The target is an OmpH family outer membrane protein from Pyramidobacter.

Target sequence: MKRLMQAAVLFLTFAMSAAASATEIAVVDTEKLLVQSEPGKLGRAHLEAVQKVLQKGYNDLRALYRGQENTAEAQNAIAQGQAALERQMEVERAAVTSVLQSELMASVETWRKKNPKFHAVMARQLLLDAAPRLDVTDAVLKEMNRRRPKFAALPTVTVKKPEVPAKAEQASAEAK

Starting minibinder sequence: MKLEEKYSALMQKALLMGDNELGRKYFKEYYRVFLEKLKAGEVTPEEAKAMLRILMEFAPELL

Predicted starting complex, target first:
Amino acid sequence: MKRLMQAAVLFLTFAMSAAASATEIAVVDTEKLLVQSEPGKLGRAHLEAVQKVLQKGYNDLRALYRGQENTAEAQNAIAQGQAALERQMEVERAAVTSVLQSELMASVETWRKKNPKFHAVMARQLLLDAAPRLDVTDAVLKEMNRRRPKFAALPTVTVKKPEVPAKAEQASAEAK
Amino acid sequence: MKLEEKYSALMQKALLMGDNELGRKYFKEYYRVFLEKLKAGEVTPEEAKAMLRILMEFAPELL
Repeated sequence: MKRLMQAAVLFLTFAMSAAASATEIAVVDTEKLLVQSEPGKLGRAHLEAVQKVLQKGYNDLRALYRGQENTAEAQNAIAQGQAALERQMEVERAAVTSVLQSELMASVETWRKKNPKFHAVMARQLLLDAAPRLDVTDAVLKEMNRRRPKFAALPTVTVKKPEVPAKAEQASAEAK
Repeated sequence: MKLEEKYSALMQKALLMGDNELGRKYFKEYYRVFLEKLKAGEVTPEEAKAMLRILMEFAPELL
């Protein structure tokens, strides 16, 4: 009982103090930060390189079965390989997204600590409208542009045709 | 399947195929549905978080 009453008093005091103070909520265009920032550009370049590696893997997989496209074996192998490449792309995108999210959050935090009258920052994409003076995208972009994050190494994709130098049937079985 | 999961899969498949224009089409379609729900007051907090996550995941490549 006393702990609940003390918690209720602290909550009311905090709420009344927040309501009595002038507070500002800043707005950032998250899309602009992701597209135009140096971290965002580096992330794009990394994902484009990953995409090229995975596309080559997909093309190599299909090339292994050229002339056999109508067989159940080829269709199954290509479908399984494509699904694996899609999962790898998802993993790679999640890793880049995690890095960019950290850079964005740190940049927003750094900016807000320098501008303490703003108690929160909201994504513009969740608003129908906001006064231009609340939009701090360019200031946060400047903070974000000081950062040069590193991304994971590019994936390696190897697709091999089963070899039959007299024992290619064993190699094919191993690929299954 | 959640709407954001469907469109995420479609955009990812388009990008794997090298079809960035198709990926942008799927993103615009997802965003249009989101905006209609937002105007109707029907977007949940989880759906708003999903939209921001989709932006984080795809904007560098698509936009």

All structures and outcomes here are computed predictions, not laboratory measurements.

## Mutant 1: position 20

The first substitution is Asn20 to Lys, in binder helix 2. The starting design has no reliable placement on the target, so Asn20 has no assignable contacts. For binding, the change is predicted to be highly beneficial. Lys20 packs against target Glu48 and forms a salt bridge with it, which probably helps locate the binder despite the like charge of target Arg44 nearby. Lys20 is kept.

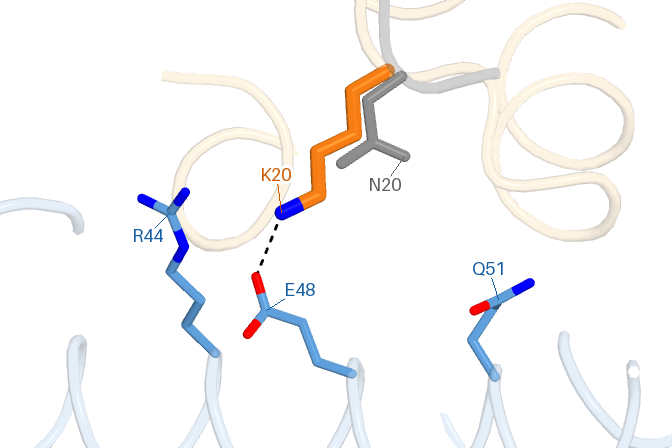
Asn20 to Lys, with the old side chain gray, the new one orange, and target Arg44, Glu48 and Gln51 blue. Here and below, any dashes link polar atoms that lie close in one sampled model; the description keeps to bonds found in a majority of the models.

## Mutant 2: positions 55, 56 and 58

Binder helix 3 takes Leu55 to Ile, Met56 to Phe and Phe58 to Gly. On the target, Leu55 touches Thr30, Glu31 and Gln125; Met56 touches Leu34, Gln101 and Leu104; and Phe58 touches Arg93. With these substitutions, the predicted interaction is severely undermined. No dependable binding arrangement remains. Glycine removes a side chain and tends to destabilize helices, but the three effects cannot be separated. The set is discarded.

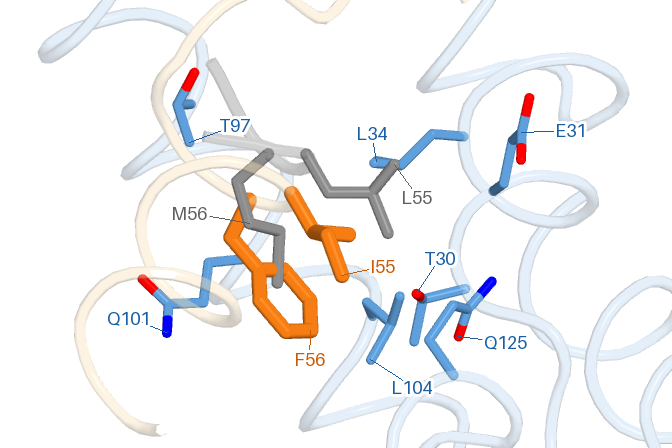
Met56 to Phe and Leu55 to Ile, near target Thr30, Leu34, Leu104 and Gln125.

## Mutant 3: position 53

Arg53 to Gln replaces a residue in binder helix 3 that has no consistent target contact. Predicted binding improves. Gln53 only grazes target Thr97 and Gln101, so the contacts do not explain the gain. The substitution is carried forward.

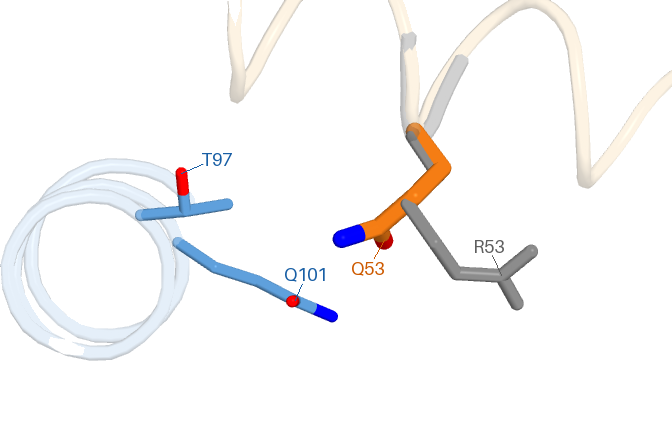
Arg53 to Gln, beside target Thr97 and Gln101.

## Mutant 4: position 16

Leu16 to Phe alters binder helix 1, where the leucine rests against target Leu54, Glu86 and Met89 and makes a backbone hydrogen bond to target Gln51. Judged against the best design so far, this mutant's modelled hold is firmer. Phe16 keeps the hydrogen bond and lies against target Leu85 and Glu86, a surface its broad ring may cover better. Elsewhere, binder Met56 gains target Leu100, while binder Gln12 loses hydrogen bonds to target Glu90 and Arg93. Phe16 is kept.

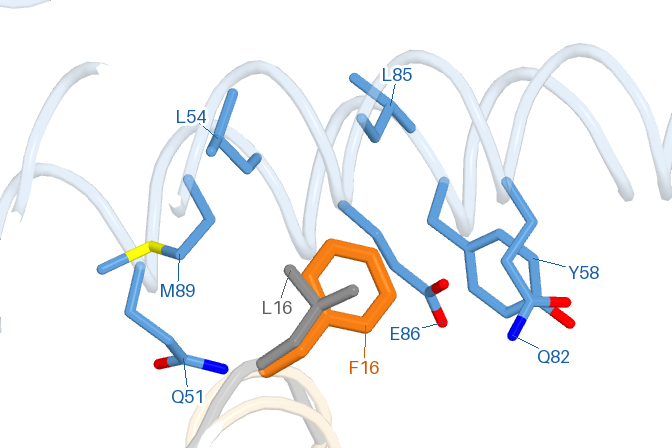
Leu16 to Phe, among target Gln51, Leu54, Leu85, Glu86 and Met89.

## Mutant 5: position 63

Leu63 to Gly removes the binder's terminal side chain, which sits in a loop against target Glu31. The change is expected to leave the binder attached far less tightly. Gly63 merely brushes target Val35 and Arg44, and binder Gln12 loses contact with target Glu90. The interface at this stage may depend on the lost packing. Leu63 stays.

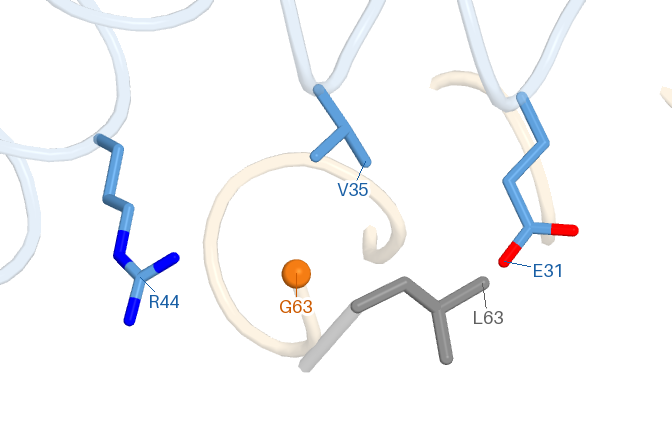
Leu63 to Gly, near target Glu31, Val35 and Arg44.

## Mutant 6: position 20

Lys20 to Tyr exchanges the binder's salt-bridge partner for target Glu48 with an uncharged aromatic residue. For predicted binding, this is highly detrimental. The binder can no longer be placed with confidence, suggesting that this version relies on the charge pair to locate it. Lys20 stays.

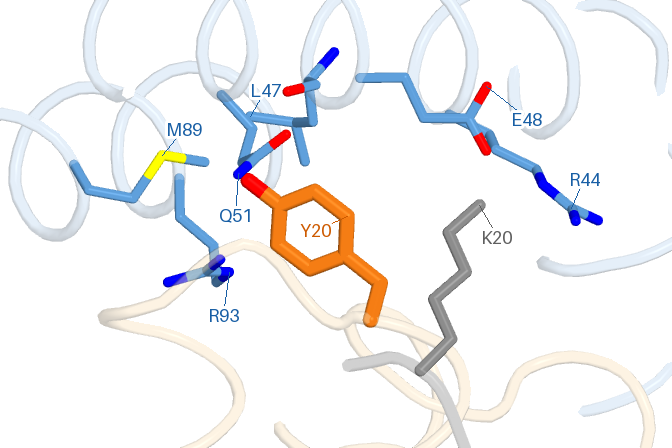
Lys20 to Tyr, overlaid on the earlier design's pose, with target Arg44, Glu48 and Gln51.

## Mutant 7: position 61

Glu61 to Gln neutralizes a residue in binder helix 3 that touches target Leu47 and forms a salt bridge with target Arg93. Owing to this substitution, the modelled interaction is weakened. Gln61 still touches Leu47 but offers Arg93 only a hydrogen bond. Since the two side chains are similar in shape, the missing charge is the likely cause, although contacts also shift elsewhere. Glu61 stays.

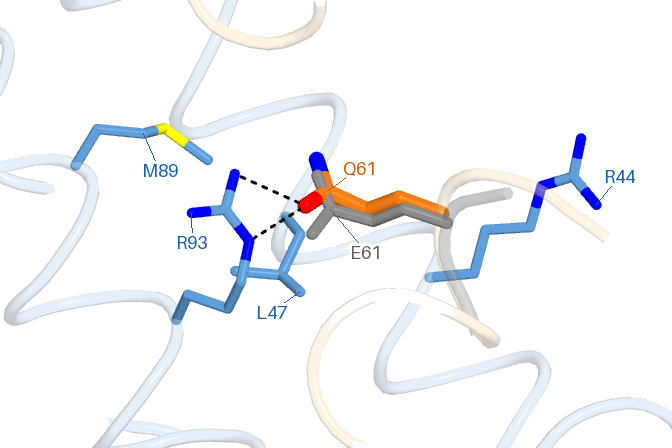
Glu61 to Gln, beside target Leu47 and Arg93.

## Mutant 8: position 48

Ala48 to Arg puts a long, charged side chain in binder helix 3, where alanine just reaches target Leu126. Computed binding worsens sharply. No reliable pose emerges, so the reason is uncertain, but a bulky charge may be hard to accommodate beside the nonpolar leucine. Ala48 stays.

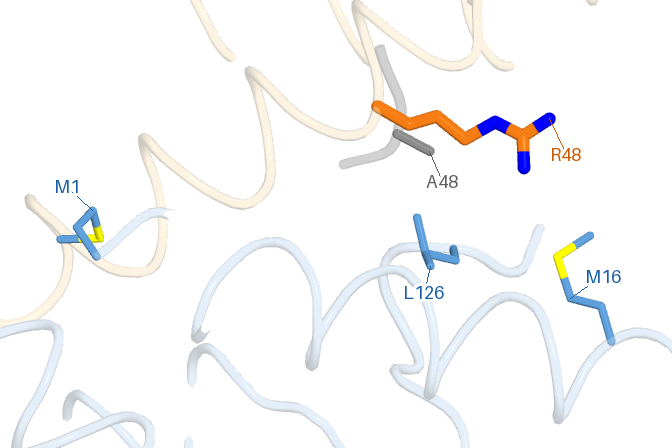
Ala48 to Arg, with target Met1, Met16 and Leu126.

## Mutant 9: position 58

Phe58 to Leu replaces the ring in binder helix 3 that lies against target Arg93. Compared with the best design so far, the predicted grip is looser. Leu58 still touches Arg93, but a flat aromatic face may suit arginine's planar charged group better. Binder Met56 and Pro60 also lose contact with target Leu104 and Leu34, respectively. Phe58 stays.

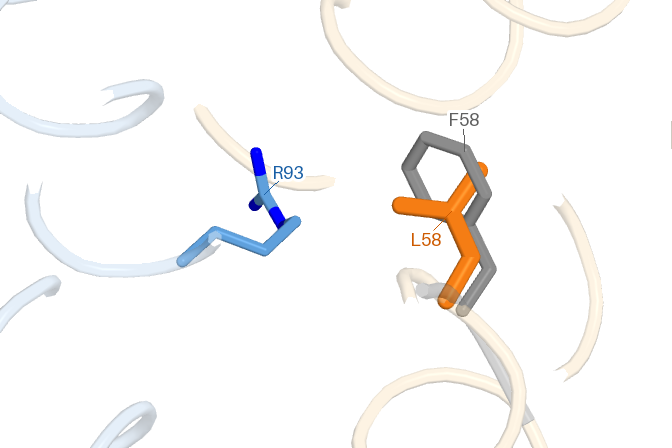
Phe58 to Leu, next to target Arg93.

## Mutant 10: positions 16 and 55

Phe16 to Asn and Leu55 to Gln make two binder positions polar. Phe16 contacts target Gln51, Leu85 and Glu86, while Leu55 touches target Gln125. The pair is predicted to leave the binder holding much less tightly. Asn16 retains only Glu86. Gln55 instead meets target Thr30, Glu31 and Leu34, hydrogen bonding to Thr30. Loss of nonpolar surface at either site could be responsible, and neither substitution is kept.

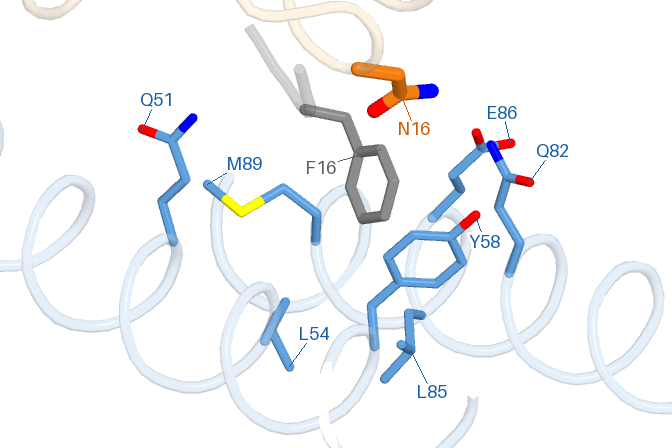
Phe16 to Asn, among target Gln51, Leu85 and Glu86.

## Mutant 11: positions 12, 31 and 56

Gln12 to Glu, Tyr31 to Lys and Met56 to Phe change one residue in each binder helix. Gln12 touches target Glu90, Tyr31 skims target Gln125, and Met56 sits among target Leu34, Leu100, Gln101 and Leu104. For binding, the combination is predicted to be beneficial.

Glu12 forms a salt bridge with target Arg93, and Lys31 forms another with target Glu31. Phe56 keeps the methionine's contacts and adds target Thr30, while binder Phe34, Leu38 and Ala48 settle against target Leu126. Charge pairing and fuller packing may both contribute, but no single substitution can take the credit. All three are carried forward.

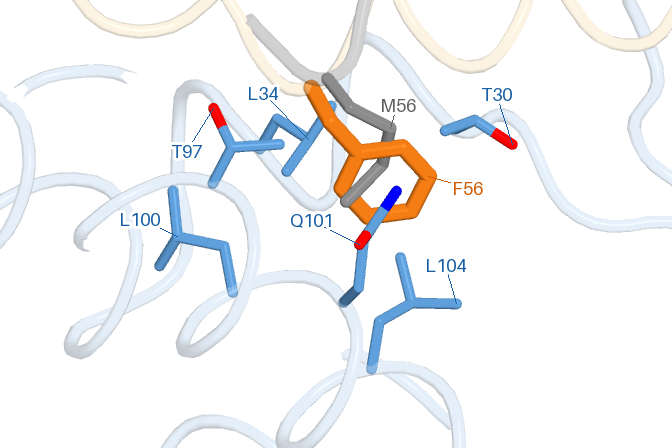
Met56 to Phe, among target Thr30, Leu34, Leu100, Gln101 and Leu104.

## Mutant 12: positions 13, 16 and 56

This mutant combines Lys13 to His, Phe16 to Met and Phe56 to Asn. In binder helix 1, Lys13 forms a salt bridge with target Glu86 and Phe16 covers target Leu85 and Glu86; Phe56 occupies the patch around target Leu34, Leu100 and Leu104. With these changes, the computed interaction is badly undermined.

His13 makes only a hydrogen bond to Glu86, while Met16 preserves the ring's contacts. Asn56 hydrogen bonds to target Thr30 but loses target Leu100, Gln101 and Leu104. The lost charge pair and poorly covered leucines are plausible causes. None of the three is kept.

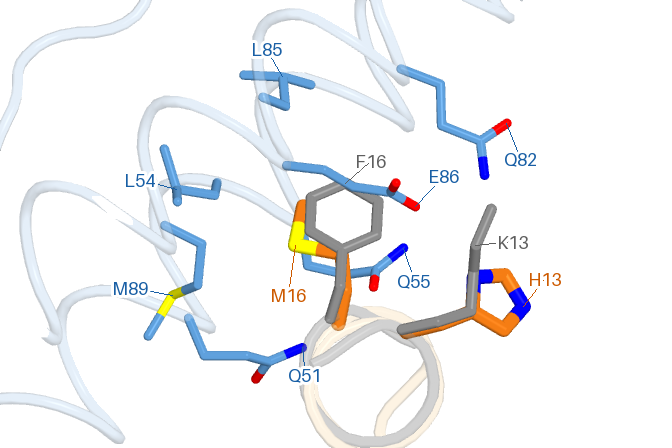
Phe16 to Met and Lys13 to His, near target Gln51, Leu54, Leu85 and Glu86.

## Mutant 13: position 56

Phe56 to Val shrinks the binder side chain that spans target Thr30, Leu34, Leu100, Gln101 and Leu104. Predicted binding holds about level. Val56 gives up Thr30 and Leu104 but keeps the rest and adds target Thr97, suggesting that nonpolar character matters more here than an aromatic ring. With no clear gain, Phe56 stays.

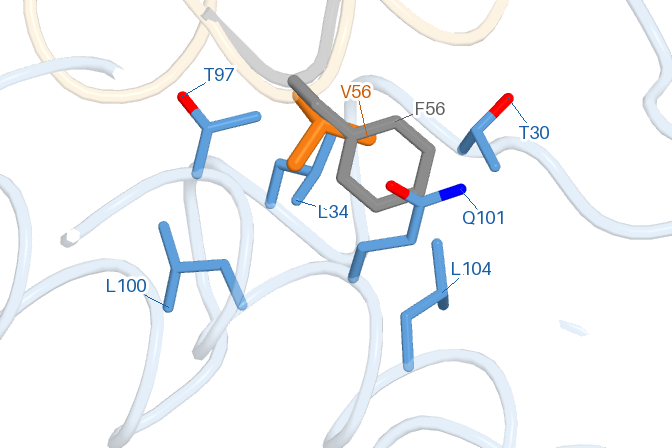
Phe56 to Val, among target Leu34, Thr97, Leu100 and Leu104.

## Mutant 14: positions 35 and 63

Leu35 to Arg, in binder helix 2, is paired with Leu63 to Gly. Leu35 has no persistent target contact, and Leu63 touches target Glu31. Judged against the best design so far, the modelled hold is firmer.

Arg35 hydrogen bonds to the backbone of target loop residues Leu127 and Leu128 and packs against Leu128. Gly63 makes only glancing contacts, but binder Phe27 now meets target Glu31. Because Leu63 to Gly alone is unfavorable in mutant 5, Arg35 is the likelier source of the gain, though it is not tested alone and the background has changed. Both substitutions are kept.

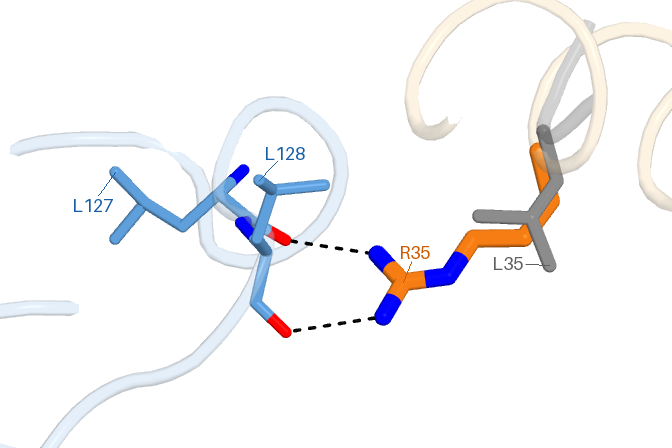
Leu35 to Arg, beside target Leu127 and Leu128.

## Mutant 15: positions 20 and 31

Lys20 to Tyr and Lys31 to Asn replace the binder lysines that form salt bridges with target Glu48 and Glu31, respectively. The mutant is expected to bind about as tightly as before. Both bridges disappear: Tyr20 rests against Glu48, and Asn31 scarcely reaches Glu31. The contrast with mutant 6 suggests that contacts acquired since then make the Lys20 charge pair dispensable. Neither substitution is adopted.

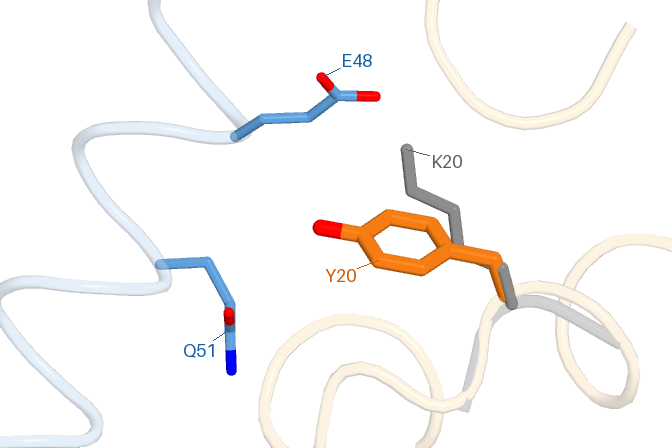
Lys20 to Tyr, near target Glu48 and Gln51.

## Mutant 16: positions 35, 48 and 61

The binder takes Arg35 to Lys, Ala48 to Leu and Glu61 to Asp. Arg35 bonds to the target backbone at Leu127 and Leu128, Ala48 touches target Leu126, and Glu61 contacts target Leu47 and Arg93. For predicted binding, the combination is detrimental.

Leu48 and Asp61 preserve their predecessors' contacts, including the salt bridge with Arg93. Lys35, however, finds no stable partner, and binder Phe34 and Leu38 come away from target Leu126. A weaker hold on this loop is the likely cause, although the three effects are not isolated. The set is discarded.

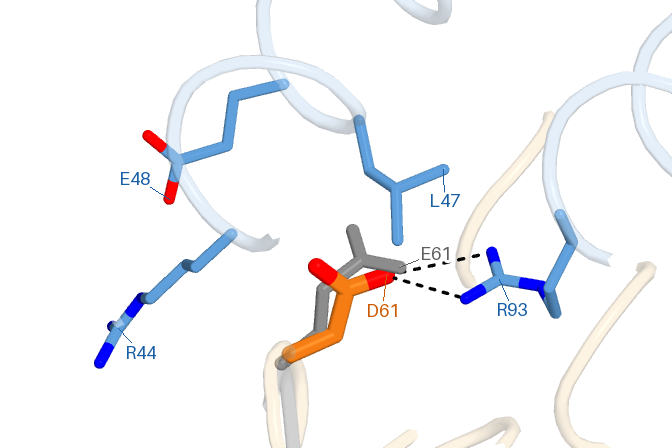
Glu61 to Asp, beside target Leu47 and Arg93.

## The resulting design

Mutant 14 is the best overall, with far better predicted binding than the start and a confidently modelled interface. It carries Gln12 to Glu, Leu16 to Phe, Asn20 to Lys, Tyr31 to Lys, Leu35 to Arg, Arg53 to Gln, Met56 to Phe and Leu63 to Gly.

Final sequence: MKLEEKYSALMEKALFMGDKELGRKYFKEYKRVFREKLKAGEVTPEEAKAMLQILFEFAPELG

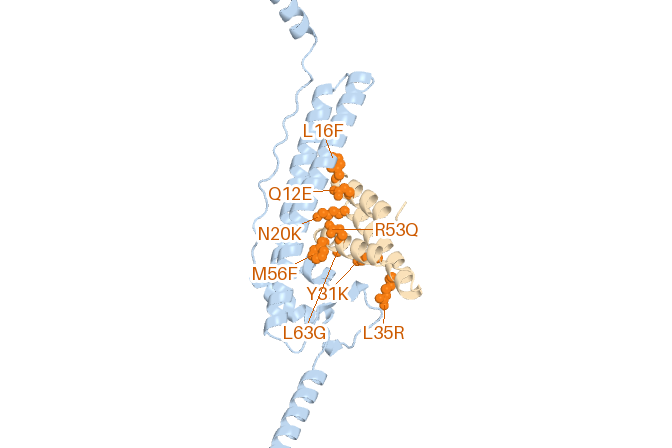
The whole complex, with the target pale blue, the binder pale orange and side chains that differ from the start as orange spheres.

## What the target wants

The predictions favor nonpolar binder side chains over the target's leucines: phenylalanine at 16 against Leu85, and phenylalanine or valine at 56 against Leu34 and Leu100. At the target loop, they favor a design with binder Phe34, Leu38 and Ala48 around Leu126, and arginine at 35 donating hydrogen bonds to the loop's backbone. Glutamine is preferred to arginine at binder position 53, where it hydrogen bonds to target Gln101 in the final model.

Complementary charges complete the interface. Target Arg93 is best served by an acidic residue at binder position 61 and an aromatic ring at 58, with Glu12 supplying another salt bridge. Binder lysines at 13, 20 and 31 pair with target Glu86, Glu48 and Glu31, although the last two pairs appear dispensable once the other contacts are established.

The predictions disfavor arginine at binder position 48, glutamine at 61 and loss of the ring at 58. They also weigh against combinations that put small polar side chains at 16 or 56, or that give up the hydrogen bonds from position 35 to the target loop.